User: Here are a DUF3617 family protein from Agrobacterium and a nanobody designed against it. How does the starting design sit?

Target: MGYLKTTVAVAAFSLVFVGTFASANEDSILGTWRGKYAESCKAVEDVTTEHFIKIGKNKTIGYEGECDVIRQTKKQGVHELQILCEAEGETVRDTLKIKVFSRDQISINGETYDRCK

Starting binder: EVQLVESGGGLVEAGGSLRLSCVASGLTLSTRALAWFRQVPGQEREFVSHISGKDGSTYYADSVKGRFTISRDNAKNAMYLQMNELKPDDTAVYYCAAGNSFFPLLTPGSDNIFWGQGTQVTVSS

Folding the sequences together gives this model.
Amino acid sequence: MGYLKTTVAVAAFSLVFVGTFASANEDSILGTWRGKYAESCKAVEDVTTEHFIKIGKNKTIGYEGECDVIRQTKKQGVHELQILCEAEGETVRDTLKIKVFSRDQISINGETYDRCK
Amino acid sequence: EVQLVESGGGLVEAGGSLRLSCVASGLTLSTRALAWFRQVPGQEREFVSHISGKDGSTYYADSVKGRFTISRDNAKNAMYLQMNELKPDDTAVYYCAAGNSFFPLLTPGSDNIFWGQGTQVTVSS
Repeated sequence: MGYLKTTVAVAAFSLVFVGTFASANEDSILGTWRGKYAESCKAVEDVTTEHFIKIGKNKTIGYEGECDVIRQTKKQGVHELQILCEAEGETVRDTLKIKVFSRDQISINGETYDRCK
Repeated sequence: EVQLVESGGGLVEAGGSLRLSCVASGLTLSTRALAWFRQVPGQEREFVSHISGKDGSTYYADSVKGRFTISRDNAKNAMYLQMNELKPDDTAVYYCAAGNSFFPLLTPGSDNIFWGQGTQVTVSS
């Protein structure tokens, strides 16, 4: 009479998702954001795509250069960033209207962006 | 007044070629980020190709890589899209765009992107 001893390796796949960062981005719009035409967040990190924007407290950073955030307001969950951009001999003001869908997805002026981690 | 005017569209059989032109008036293109987009009625506008204003690097959507070539001609204040090996799926209205807001050049809702009126490209099978 043979006993089958089964060692149950419960791979407790405890995805303890230690969210180390959501608390550091209280405005939920801070971070690196991938546009829908970027192949991956690695392409954003390696700057092998131009389809991204990085949003900081005082600056936005894209492939073509960076802009200063000169005013930020928030009304009914919509962020409005007034930015001053200078690149390639051109100086412009622009307004980014940002809606937050989730911690990892926003729209900017109607276009969907996904957070890079 | 700023105008971007596309031309060179038309009807072509699959496997054929077309060259689109975009000529600007009231706006100098030479240092700007430039792009082509296309749109099929009832669908969102689709990115096709881009020339960076920063360093002149070119970028293409996966669906057109190897078949399409974007270029700039500063002397004519124009840009072009050479389209080879055309497929029926390339059928769309093609729009040229010139940015002066370089982050969101590829976010078409920005107020600082100048758009042409579009040219129809139809590829028959």

Reply: The binder's CDR2 hydrogen-bonds to target E50, Y63 and E64, while its framework F47 lies against target Y37 and H51. In CDR3, F102 covers target C85 through A87, F103 meets target I53 and C67, and N112 hydrogen-bonds to target D94 and the R93 backbone. All structures and outcomes here are computed, not measured. Numbering is sequential along each chain, without an antibody scheme.

User: What does S101P do as a first step?

Reply: Binder S101, in CDR3, has no lasting target contact. The edit leaves predicted binding about unchanged, so the starting design remains the incumbent, the best so far. Proline only grazes target E64 and E90, and binder F103 gains contact with target L96, apparently to little effect.

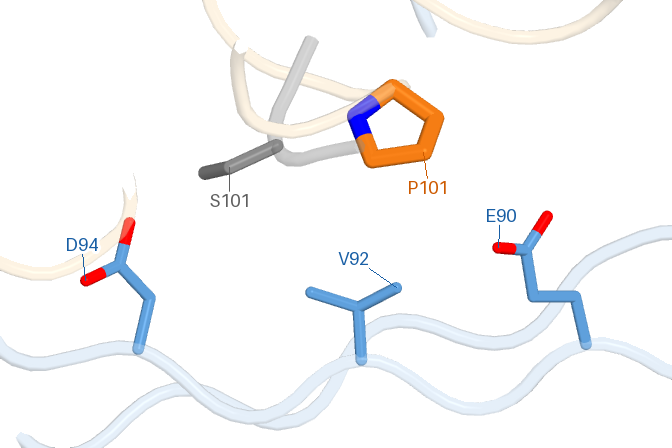
S101P with target E90, V92 and D94, showing the old side chain in gray, the new one in orange and target residues in blue. Here and below, any dashes link polar atoms that lie close in one sampled model; the text goes by what most predictions agree on, which may be fewer bonds.

User: What about A33G+S57A+G99F?

Reply: Binder A33 and S57 brush target E64 and Y63 respectively, and G99 has no steady partner. This step is inferior by the score, and its placement is uncertain. Removing one glycine and adding another may disturb the loops, but no single edit can be blamed.

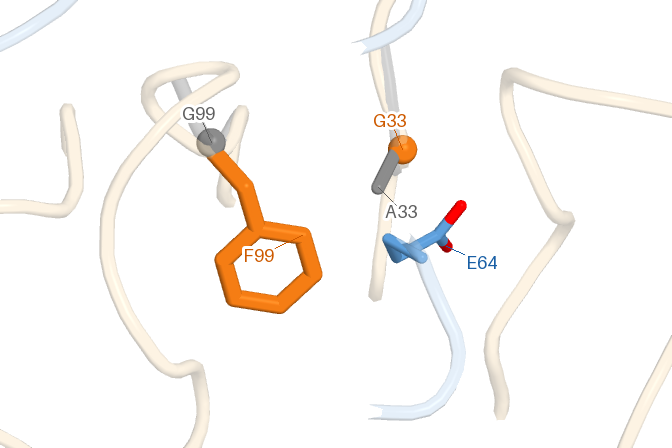
A33G and G99F with target E64, the variant laid onto the earlier design's pose.

User: And S52H+P108K?

Reply: Binder S52 hydrogen-bonds to target E64, and P108 rests against target E111. The pair is predicted to diminish binding. No reliable pose emerges; histidine may be too bulky for serine's place, or losing proline may loosen CDR3.

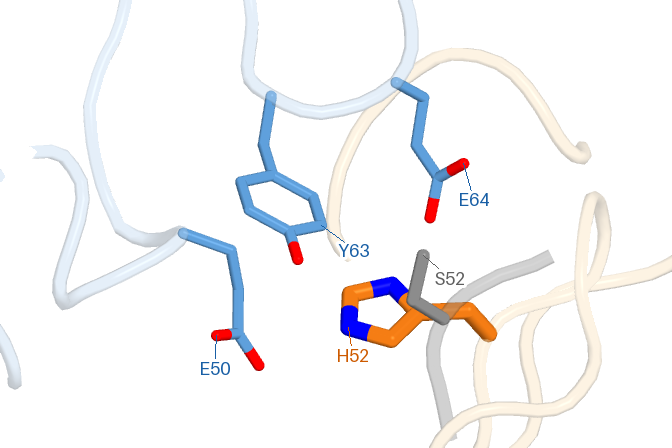
S52H with target E50, Y63 and E64.

User: How does H50Y+K54R+G109L fare?

Reply: Binder H50 hydrogen-bonds to target E50, the K54 backbone bonds to target E64, and G109 skims target N109. By the score, the variant is inferior. It cannot be placed with confidence, so contacts do not explain the loss.

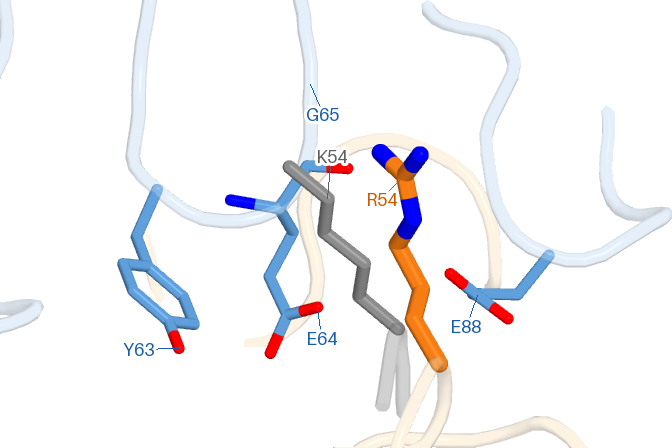
K54R with target Y63, E64, G65 and E88, the variant laid onto the earlier design's pose.

User: What happens with S52N+N112L?

Reply: Binder S52 bonds to target E64, and N112 to target D94 and the R93 backbone. These edits are predicted to diminish binding, and the pose is unresolved. Leucine cannot make asparagine's side-chain hydrogen bonds, which may contribute.

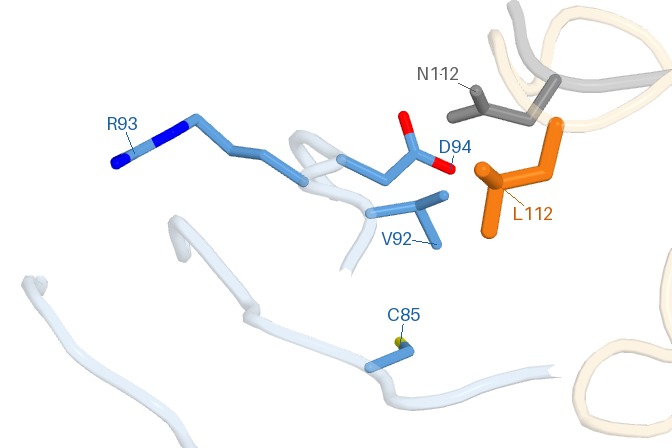
N112L with target C85, V92, R93 and D94.

User: And T107D alone?

Reply: Binder T107 sits against target E111 and Y113. The edit is inferior by the score, leaving the starting design as the incumbent. There is no dependable pose, but aspartate would plausibly repel target E111.

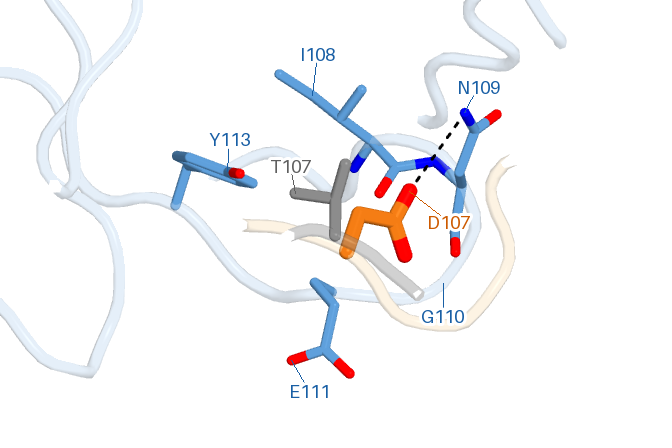
T107D with target N109, E111 and Y113.

User: What does G53S+S101P+G109E give?

Reply: Binder G53 bonds to target E64 through its backbone, S101 lacks a steady partner, and G109 skims target N109. The combination is predicted to boost binding and becomes the incumbent.

S53 hydrogen-bonds to target E64, P101 lies against target V92, and E109 meets target N109 and bonds to the G110 backbone. Binder N100 trades its contact with target V92 for a bond to D94. Binder F47 loses its backbone bond to target Y37, and H50 its packing against target E50. Since S101P alone is neutral, the gain probably needs at least one of the new polar side chains.

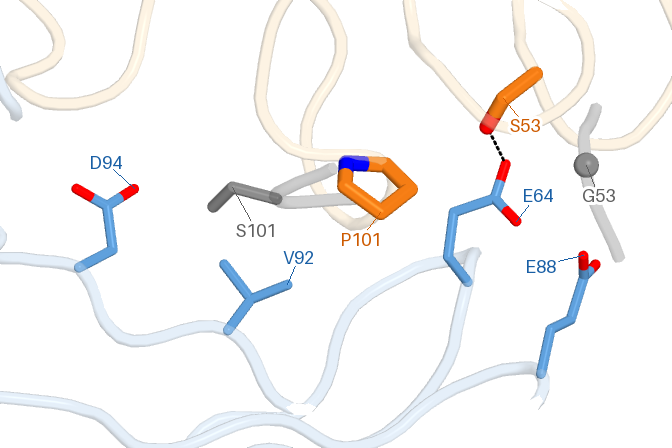
S101P and G53S with target E64, E88, V92 and D94.

User: What about F102A on that incumbent?

Reply: Binder F102 now contacts target E64, G65, C67, C85, E86 and A87. The alanine variant is far superior by the score and is carried forward. A102 keeps only target C85, but binder T31, N100 and P101 gain contacts with target E90, V92 and E88 respectively. Removing the ring may let the surrounding loops settle closer, so a residue with many contacts can still be too large.

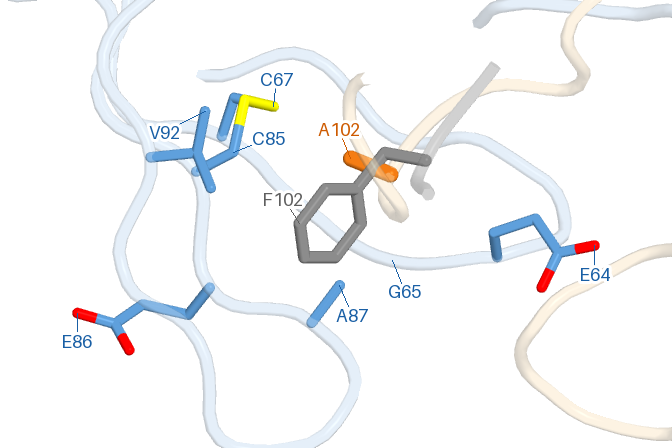
F102A with target E64, C67, C85, E86 and A87.

User: How about D111Y+N112R?

Reply: Binder D111 lightly touches target D94, T95 and K97, while N112 bonds to the target R93 backbone and leans on D94. This step is predicted to diminish binding sharply. Its pose is uncertain; two larger side chains may crowd that target strand.

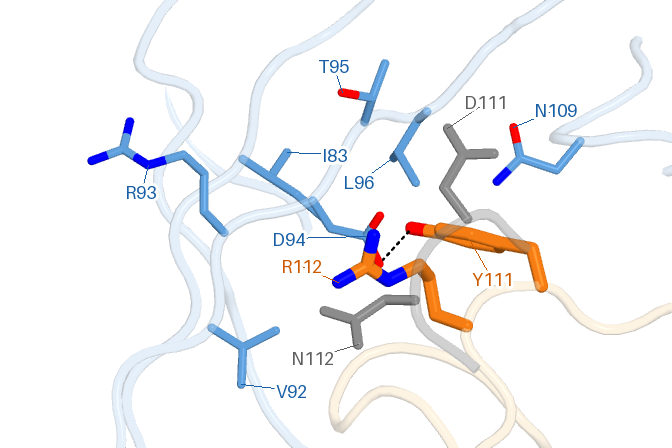
N112R and D111Y with target V92, R93, D94 and T95.

User: And P101H+N112L?

Reply: Binder P101 nestles against target A87, E88 and V92, and N112 holds the target R93 backbone. The result is far inferior by the score, with no trustworthy placement. Losing proline's rigidity, asparagine's hydrogen bond or both could be responsible.

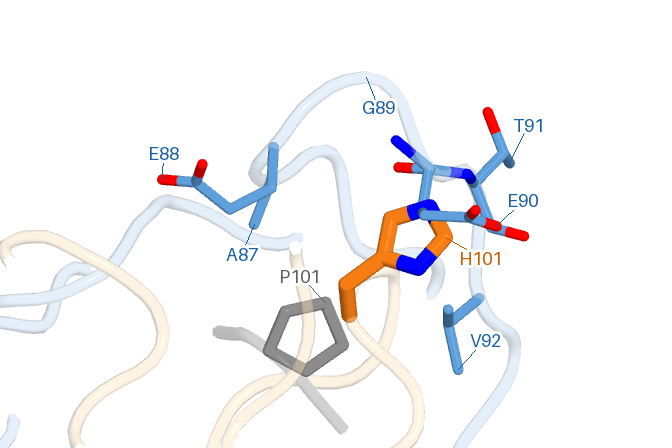
P101H with target A87, E88 and V92, the variant laid onto the earlier design's pose.

User: What comes of L106D+T107W?

Reply: Binder L106 lies against target Y37, H51 and E111, while T107 now only brushes target N109 and E111. Together the edits are predicted to diminish binding greatly. No pose is reliable, and either the added charge or the added bulk could be the cause.

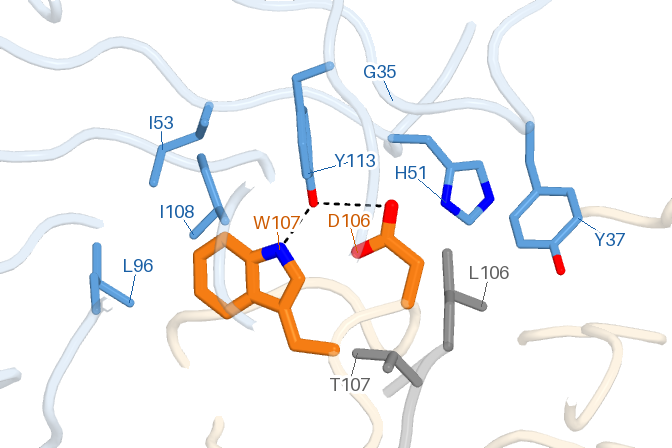
T107W and L106D with target Y37, H51, I53 and Y113.

User: What does F103M do?

Reply: Binder F103 sits among target I53, C67, I83 and L96. Methionine is far inferior by the score. It only grazes target I53 and L96, and binder T31, K54 and P101 lose packing contacts, although H50 and S53 gain interactions. This hydrophobic pocket seems to prefer a broad, rigid ring to a flexible chain.

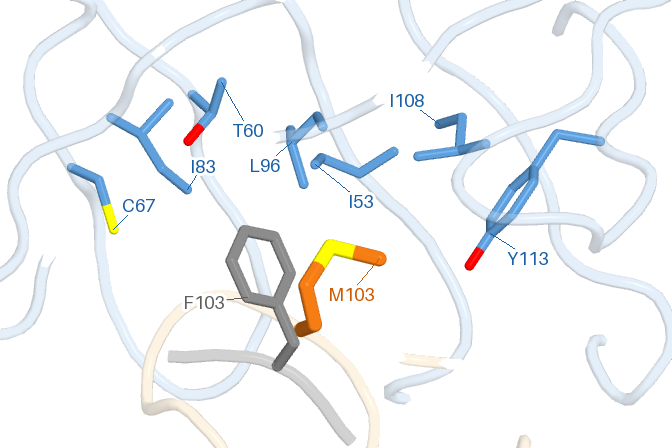
F103M with target I53, C67, I83 and L96.

User: And R32N+P104F+N112Y?

Reply: Binder R32 skims target E90 and V92, P104 rests on target E50, and N112 engages target R93 and D94. The step is predicted to diminish binding by a wide margin. The binder adopts a different pose, with F104 against target I53, G62, C67, I83 and L96, the pocket that F103 fills in the incumbent. Binder N32 and Y112 have no steady partners. The new ring may compete for that pocket, though its effect is not isolated.

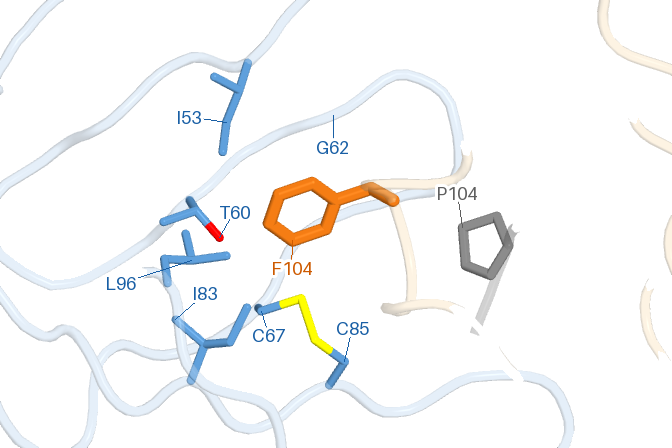
P104F with target I53, G62, C67, I83 and L96, the old binder laid onto the new pose.

User: What about L106D by itself?

Reply: Binder L106 contacts target Y37, H51 and E111. This variant is far inferior by the score and has no settled pose. The edit is therefore harmful even without T107W, probably because it replaces nonpolar packing with a negative charge near target E111.

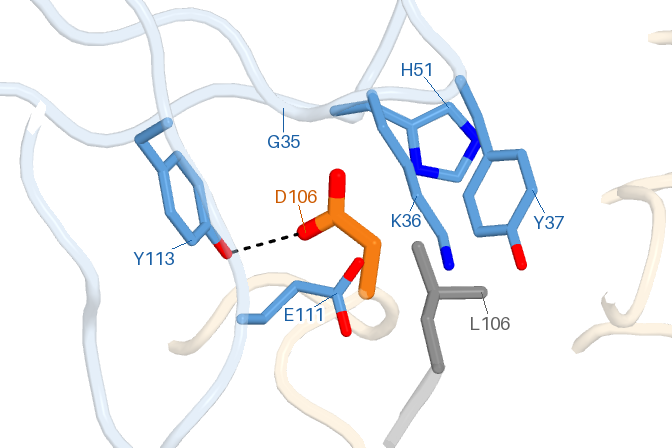
L106D with target Y37, H51, E111 and Y113.

User: How does R32K+D111S fare?

Reply: Binder R32 makes glancing contact with target E90 and V92, as D111 does with target D94, T95 and K97. The pair is predicted to boost binding and joins the incumbent. K32 forms a salt bridge with target E90, S111 hydrogen-bonds to target D94 and the T95 backbone, and F103 adds contact with target C85. Pairing one target acid and easing repulsion at another may both help, but their shares cannot be separated.

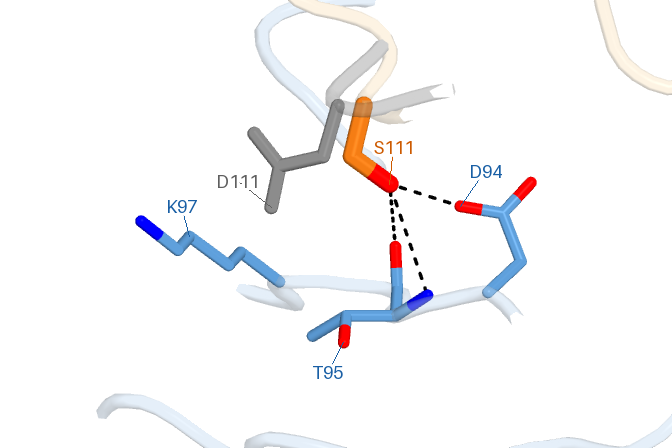
D111S with target D94, T95 and K97.

User: Which design is best overall?

Reply: The incumbent carrying R32K+G53S+S101P+F102A+G109E+D111S. It is far superior to the start by the score, and its interface is predicted with confidence.

Final binder: EVQLVESGGGLVEAGGSLRLSCVASGLTLSTKALAWFRQVPGQEREFVSHISSKDGSTYYADSVKGRFTISRDNAKNAMYLQMNELKPDDTAVYYCAAGNPAFPLLTPESSNIFWGQGTQVTVSS

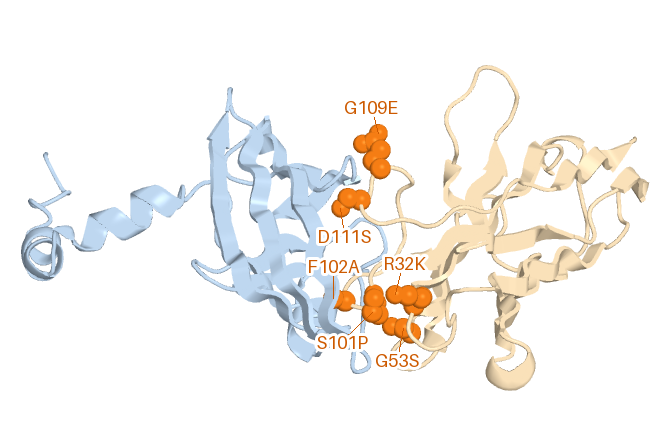
The final complex, with the target pale blue, the binder pale orange and side chains that differ from the start as orange spheres.

User: What does this target want from a binder?

Reply: The predictions favor a hydrophobic center in CDR3: phenylalanine at binder 103 for target C67, I83, C85 and L96, leucine at 106 against target Y37 and H51, and a small residue at 102. Single edits support each of these.

Around that center, they favor polar partners for a largely acidic surface. Binder T31 and K32 meet target E90, H50 meets target E50, S52 and S53 meet target E64, and N100 and S111 meet target D94. Binder N112 holds the target R93 backbone, while P101 rests on target A87 and E88. These preferences are less certain, since they come from modelled contacts and combined edits.

The predictions disfavor aspartate at binder 106 or 107, methionine at 103 and phenylalanine at 102. Every step replacing binder S52 or N112 is also inferior, though always alongside other edits.